Exploring substitutions in a minibinder against a Ceratobasidium protein

The target is a Copia-like polyprotein/retrotransposon from Ceratobasidium sp. AG-Ba, possibly a single domain of it.

Target sequence: MSNTGGTTGGTTAPNPNSSPLTTTAVLPSSSGSIRIPPLRGSENWRIWRVRMEDLLGELELMEYVDGMKAKPSTGASSLADWQKSDRKARGIIRRCVDDTVMTNILACETSSDVWTQLKQLYKVADIVAIIELR

Starting binder sequence: SSPLARAVTPLARELRRLGEHVLATAFERAVDRIDRDPPMRLRLAQHLEIGLIELRKYLAQHPIARRHINNLIAATRAVIQAAKNQ

Computed backbone of the complex, before any changes:
Amino acid sequence: MSNTGGTTGGTTAPNPNSSPLTTTAVLPSSSGSIRIPPLRGSENWRIWRVRMEDLLGELELMEYVDGMKAKPSTGASSLADWQKSDRKARGIIRRCVDDTVMTNILACETSSDVWTQLKQLYKVADIVAIIELR
Amino acid sequence: SSPLARAVTPLARELRRLGEHVLATAFERAVDRIDRDPPMRLRLAQHLEIGLIELRKYLAQHPIARRHINNLIAATRAVIQAAKNQ
């Protein structure tokens, strides 16, 4: 069965100047989904970090990422829920980084390990921003 | 030259010796802004101190760099105190 009537969609012509480097990650948000350009490196670290912190805060996951909510002891009744939230946070971050960045965080087991590793990778950019008041 | 300019010079030299050219230039510019911008001096110096503390963590394994960082921290703190007294 062919449906030729579906050609009436006034779809916007593809932008021939689209670059793979400008693609966005579609991530969950409290109101549906949001699009964030993936972390590529130091050139977009500062903007990416702000957007990611805002999203993780909205989802109430930032406390796992910044380490403020410590992993419970093995055998604690709260461990499974903690692991579920931590895996969600880690997955959101990992879906929003470029492949070259992903290679630096593959071994990180928790979302706070991922976050710490990313901050270390871009420490020079952060120091410069601090002293320049950016 | 100002006390900040004198203190940043050996730090910038050591940073460049370590291959940290971006940091060297950034700290030289930050010091120059403090010297040239009296209305912003307190805020700029407070941020310079924060940046130096982070730089010291980044270069923890480099004792020559740490000495020059500590010297610039001391000079920066003196500027902060003087600006607060105005």

All structures and binding changes here are computed, not measured, and reflect how a structure prediction model rates each variant's interface.

What happens when the binder takes F27K, R33V and L48F together? Phe27 rests against the target's Ile127 and Ile131, Arg33 hydrogen-bonds to the backbone of target Glu132, and Leu48 grazes Ile131.

Result: The mutant is far less likely to bind, by the model, which cannot place it reliably. Putting a charged lysine against hydrophobic isoleucines is a plausible cause, though the other substitutions may contribute.

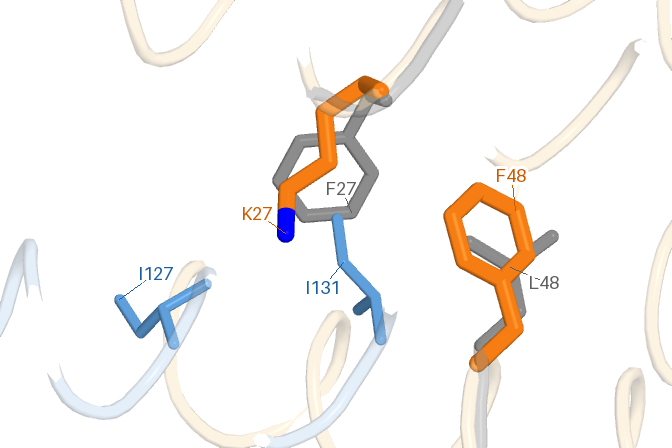
F27K and L48F on the earlier pose near target Ile127 and Ile131, with old side chains gray, new ones orange and target residues blue. Throughout, dashed lines are the polar contacts of just the one model drawn; the text goes by what most predictions agree on, which may be fewer bonds.

How about F27L with Y58G? Phe27 again gives up its ring, as does Tyr58, which lies against the target's Lys123 and Val124.

Result: This pair is predicted to weaken binding. The binder docks differently, with Leu27 on target Val128 and the Gly58 backbone hydrogen-bonded to target Gln117. The lost rings may have held the original orientation.

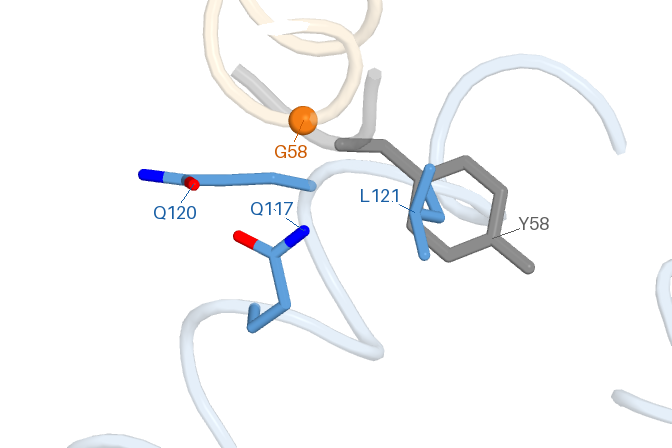
Y58G near target Gln117, Gln120 and Leu121, with the old binder laid onto the new pose.

What do L55Y and A82E do? Leu55, on the binder's third helix, contacts target Ile127, while Ala82, on the fourth, has no lasting target contact.

Result: They are expected to help, and this mutant becomes the best design so far. Tyr55 spans the target's Ile127 and Lys123, while Glu82 still makes no steady contact, so the tyrosine is the likelier contributor: its ring can cover both an isoleucine and a lysine's carbon chain. Binder Glu20 gains a salt bridge to Lys123, Val22 meets target Val124 and Tyr58 reaches target Gln120, though Leu23, Ala26 and Arg33 give up contacts.

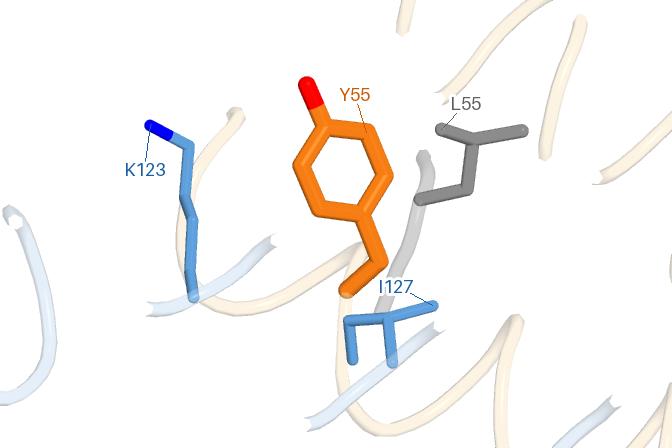
L55Y beside target Lys123 and Ile127.

With those substitutions carried forward, what follows from L23S and A30G? On the binder's second helix, Leu23 touches target Ile127 and Ala30 touches target Ile131.

Result: The change is predicted to diminish binding. Ser23 only brushes target Val124, and Gly30 holds no steady contact. Both probably leave hydrophobic surface uncovered, and glycine may also loosen the helix.

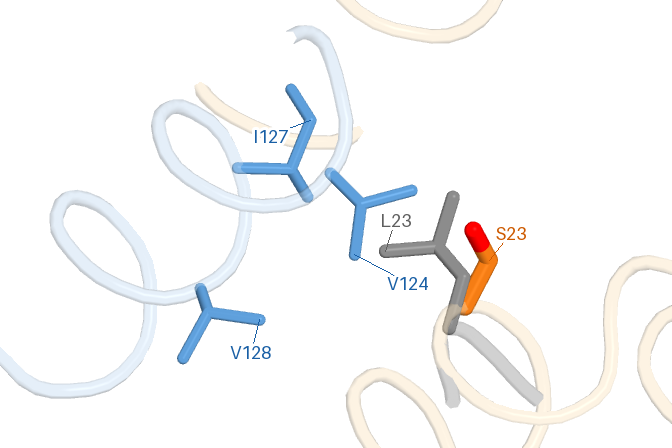
L23S near target Val124, Ile127 and Val128.

How does the binder respond to A26L, R43M and Y58D? Ala26 skims the target's Val128 and Ile131, Arg43 contacts its Leu133, and Tyr58 lies along its Lys119, Gln120 and Lys123.

Result: The trio is expected to hurt badly. Leu26 meets target Val124 and Val128, Met43 hardly reaches Leu133, and Asp58 forms salt bridges with target Arg49 and Lys119. The pose shifts, pulling binder Leu23 off Ile127 and Phe27 off Ile131. The new charge pairs apparently cannot replace that packing.

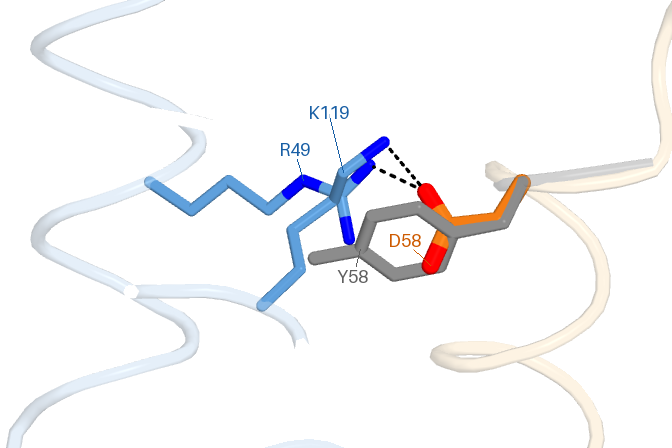
Y58D near target Arg49 and Lys119, with the old binder laid onto the new pose.

And if A26L comes with V22E instead? Val22 sits on target Val124, and Ala26 is only just within reach of Val128 and Ile131.

Result: This combination is predicted to strengthen binding and is now the best design so far. Leu26 nestles among the target's Ile127, Val128, Ile131 and Glu132, plausibly filling space that alanine leaves empty, while Glu22 keeps the Val124 contact. Binder Leu23 regains Val124 and Glu54 reaches target Ile130, though Ala30 leaves Ile131. The previous mutant's setback evidently does not rule out leucine at 26.

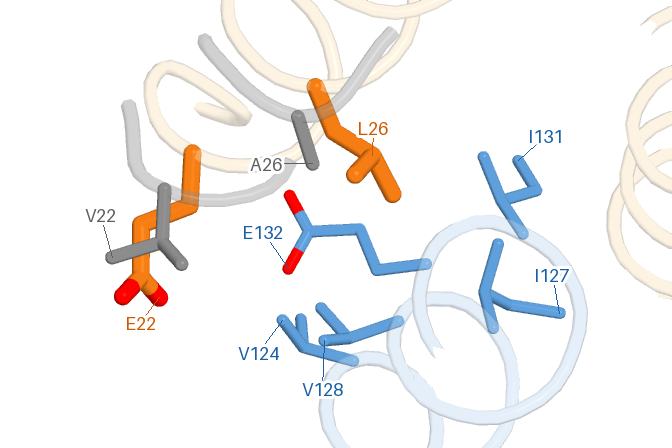
A26L and V22E beside target Val124, Ile127, Val128, Ile131 and Glu132.

Building on that design, what is the effect of E22D, R43I and I50G? Glu22 contacts target Val124, Arg43 now grazes target Arg134, and Ile50 leans on target Ile130.

Result: Predicted binding is about the same, so the best design so far stands. All three positions loosen their contacts and Leu26 loses target Glu132, but binder His47 gains packing and a backbone hydrogen bond with target Ile131, which may compensate.

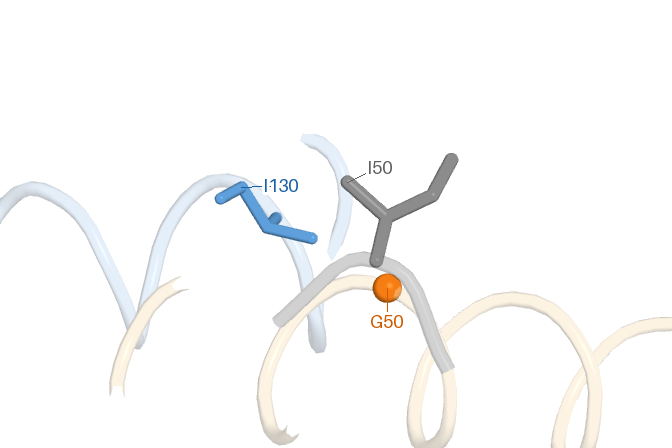
I50G beside target Ile130.

What comes of L26F and Y55N? Leu26 sits among the target's Ile127, Val128, Ile131 and Glu132, and Tyr55 covers its Lys123 and Ile127.

Result: Binding is predicted to weaken sharply, and no dependable pose emerges. A rigid ring may fit poorly at 26, and the small, polar asparagine probably cannot supply tyrosine's cover.

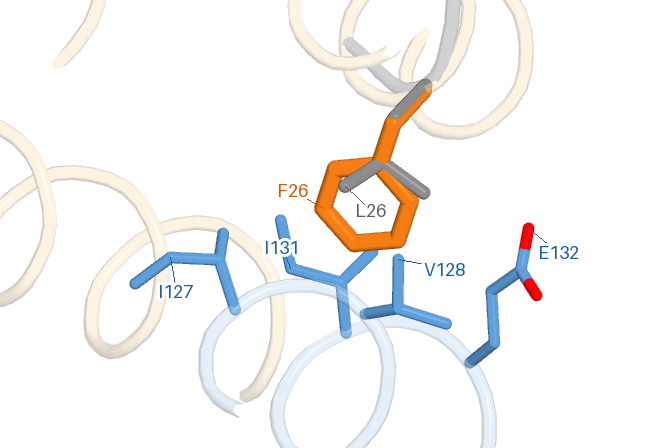
L26F on the earlier pose near target Ile127, Val128, Ile131 and Glu132.

Where do E20W and E22W lead? Glu20, in a binder loop, forms a salt bridge with target Lys123, and Glu22 touches target Val124.

Result: By the model, this mutant is much less likely to bind, and its placement is uncertain. Tryptophan cannot form the salt bridge, and two such large rings may crowd this end of the interface.

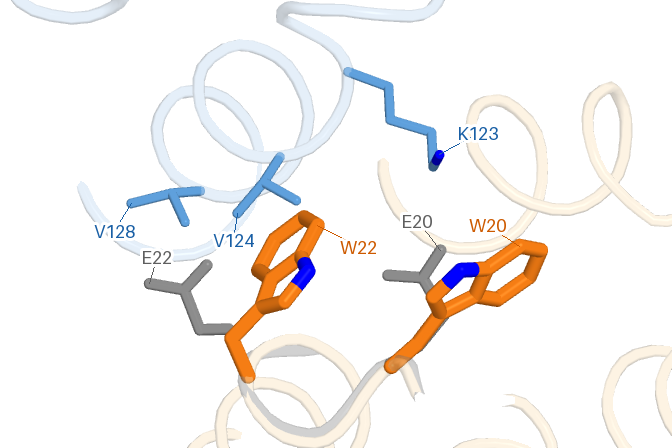
E20W and E22W on the earlier pose near target Lys123, Val124 and Val128.

What about F27R with Y55E? Both existing rings contact target Ile127, with Phe27 also reaching Ile131 and Tyr55 reaching Lys123.

Result: These substitutions are expected to hurt severely, leaving no trustworthy pose. Glutamate could in principle pair with Lys123, but surrounding Ile127 with charges in place of rings is probably too costly.

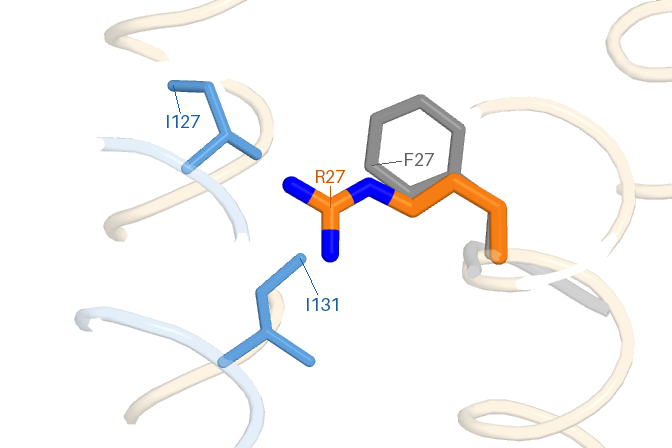
F27R on the earlier pose near target Ile127 and Ile131.

How do L23F and L26F fare, both keeping hydrophobic character? Leu23 contacts the target's Val124 and Ile127, and Leu26 its Ile127, Val128, Ile131 and Glu132.

Result: They are predicted to diminish binding greatly. Phe23 adds target Lys123, but Phe26 retains only Val128 and Ile131. Binder Tyr55 loses Lys123 and Tyr58 loses target Gln120, although His47 gains Ile131. Shape seems to matter as well as hydrophobicity, with the rings perhaps disturbing their neighbors' fit.

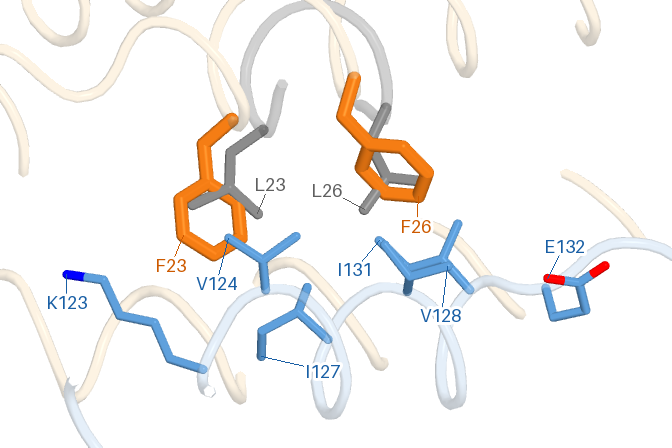
L23F and L26F beside target Lys123, Val124, Ile127, Val128, Ile131 and Glu132.

What would you predict for E20Y, F27V and R43H? Glu20 pairs with target Lys123, Phe27 spans target Ile127 and Ile131, and Arg43 lightly touches target Arg134.

Result: The model finds binding far less likely and settles on no convincing pose. Tyrosine lacks the charge for Lys123, and valine may be too short to span the isoleucines, but the effects cannot be separated.

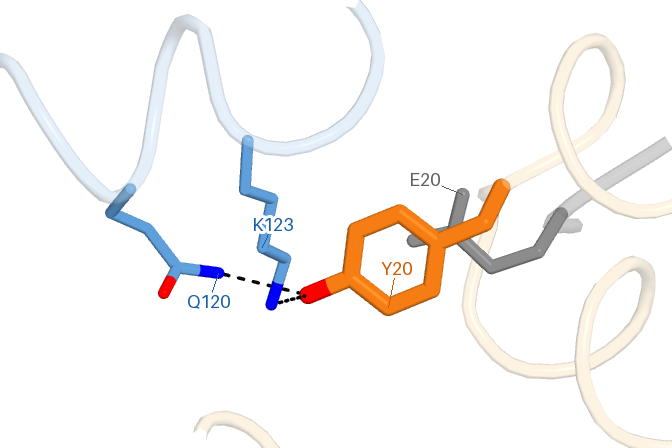
E20Y near target Gln120 and Lys123.

What happens with E22M, Y55L and Y58H? Glu22 contacts target Val124, and Tyr55 target Lys123 and Ile127. Tyr58 lies on the target's Lys119, Gln120 and Lys123 and hydrogen-bonds to the Lys119 backbone.

Result: A large drop in binding is predicted, along with a different pose. Met22 moves to the target's Gly41, Leu121 and Tyr122, Leu55 lands on Val124, and His58 makes only glancing contacts. This again suggests that the tyrosines help orient the binder, though methionine may also draw it elsewhere.

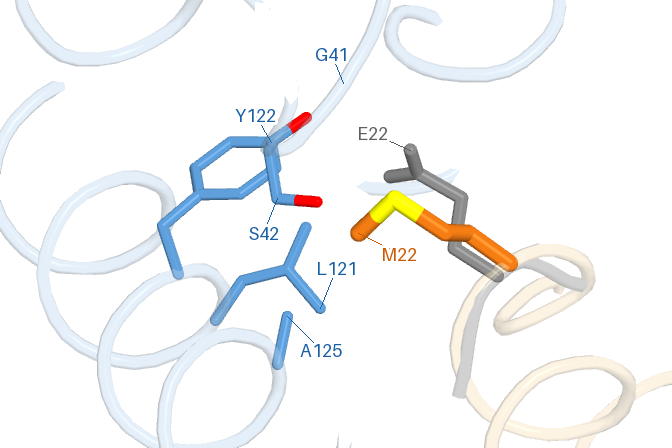
E22M near target Gly41, Leu121 and Tyr122, with the old binder laid onto the new pose.

How do E22V and R43F play out? Glu22 rests on target Val124, while Arg43 is at the fringe of target Arg134.

Result: The pair is expected to hurt considerably, and the binder cannot be placed with confidence. The earlier contacts do not explain this, since valine at 22 is tolerated in previous designs and Arg43 hardly touches the target.

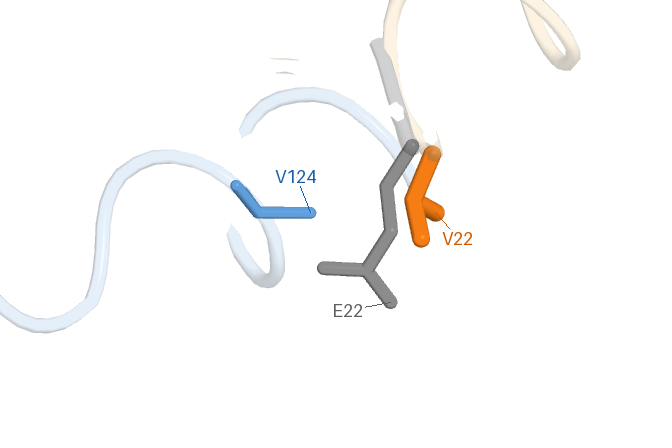
E22V on the earlier pose near target Val124.

What do E20Q and L26A bring? Glu20 holds the salt bridge to target Lys123, and Leu26 contacts target Ile127, Val128, Ile131 and Glu132.

Result: The mutant is less likely to bind, by the model. Neutral Gln20 only brushes Lys123 and Val124, and Ala26 merely skims most of leucine's partners. Binder Ala30 regains Ile131, but Glu54 loses target Ile130. The missing charge and the missing bulk may both count.

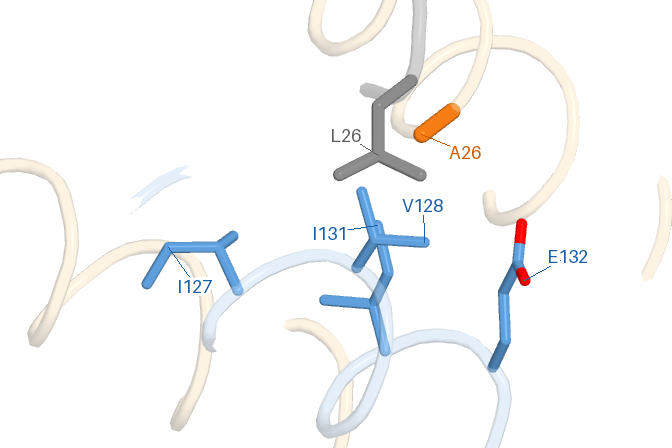
L26A beside target Ile127, Val128, Ile131 and Glu132.

What is the effect of I34V, H47F and I50E? Ile34 has no steady target contact, and Ile50 touches target Ile130. His47 lies against target Arg134 and hydrogen-bonds to the backbones of Ile130 and Arg134.

Result: Together they are predicted to boost binding, giving a new best design so far. Phe47 gives up the hydrogen bonds but lies against Ile131 and Arg134. Glu50 keeps Ile130 and adds a salt bridge to Arg134, while binder Arg33 forms one with target Glu132. Val34 still makes no steady contact. More hydrophobic cover and matched charges probably explain the gain, though no substitution is tested alone.

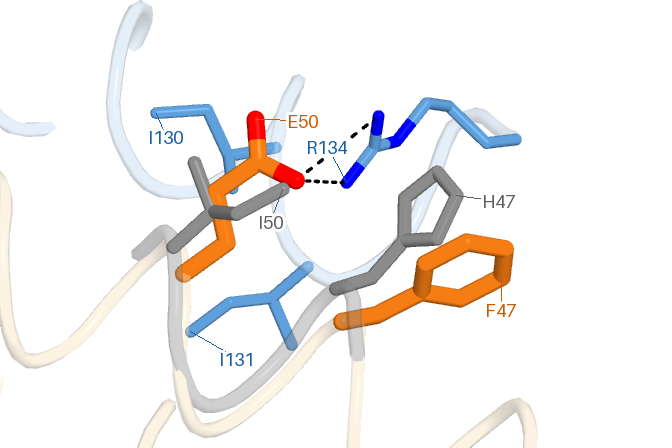
H47F and I50E beside target Ile130, Ile131 and Arg134.

On that background, what follows from L23Y and L48F? Leu23 now contacts the target's Lys123, Val124 and Ile127, and Leu48 grazes its Ile131.

Result: Binding is predicted to weaken greatly, with no reliable pose. An aromatic ring may again be too bulky at 23, but L48F also appears in an earlier mutant that cannot be placed, so either could be responsible.

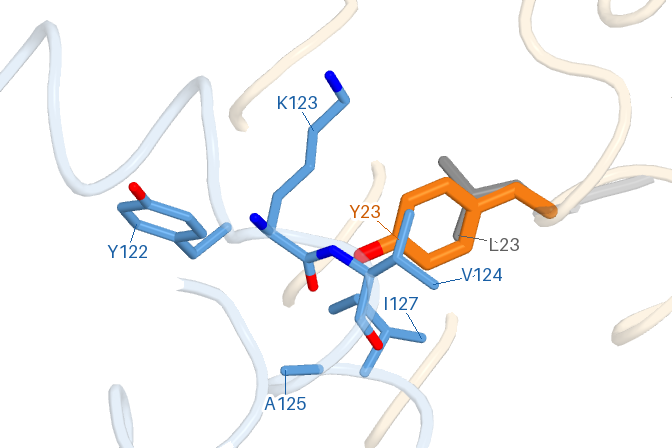
L23Y on the earlier pose near target Lys123, Val124 and Ile127.

The best design overall carries V22E, A26L, I34V, H47F, I50E, L55Y and A82E. It is far more likely to bind than the starting design, by the model, and its interface is predicted with confidence.

Final binder sequence: SSPLARAVTPLARELRRLGEHELATLFERAVDRVDRDPPMRLRLAQFLEEGLIEYRKYLAQHPIARRHINNLIAATRAVIQEAKNQ

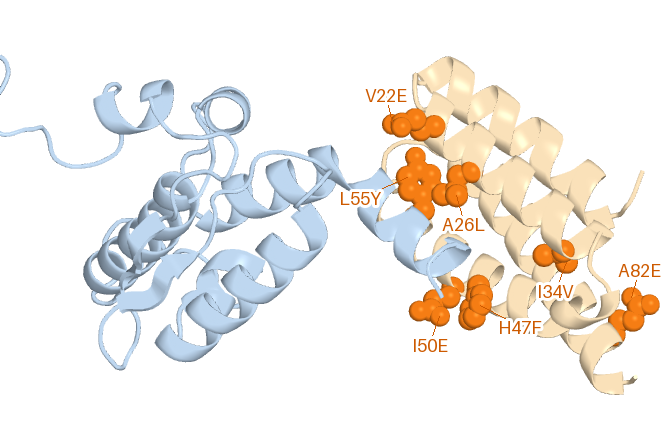
The whole final complex, with the target pale blue, the binder pale orange and side chains that differ from the start as orange spheres.

What does this target want from a binder? The predictions favor close-fitting hydrophobic cover for its helical patch of Val124, Ile127, Val128, Ile130 and Ile131. On the binder, that means leucines at 23 and 26, phenylalanines at 27 and 47, and tyrosines at 55 and 58, which extend the cover to target Lys123 and Gln120. Glutamates at 22 and 54 also lie against the patch.

Around the edge, the predictions favor complementary charges: binder Glu20 for target Lys123, Glu50 for Arg134, and Arg29 and Arg33 for Glu132. They disfavor mutants with charged or smaller side chains at 27, 55 or 58, very small ones at 23 or 26, or aromatic rings at 20, 22, 23 or 26. Because the substitutions come in groups, these preferences remain inferences about each position.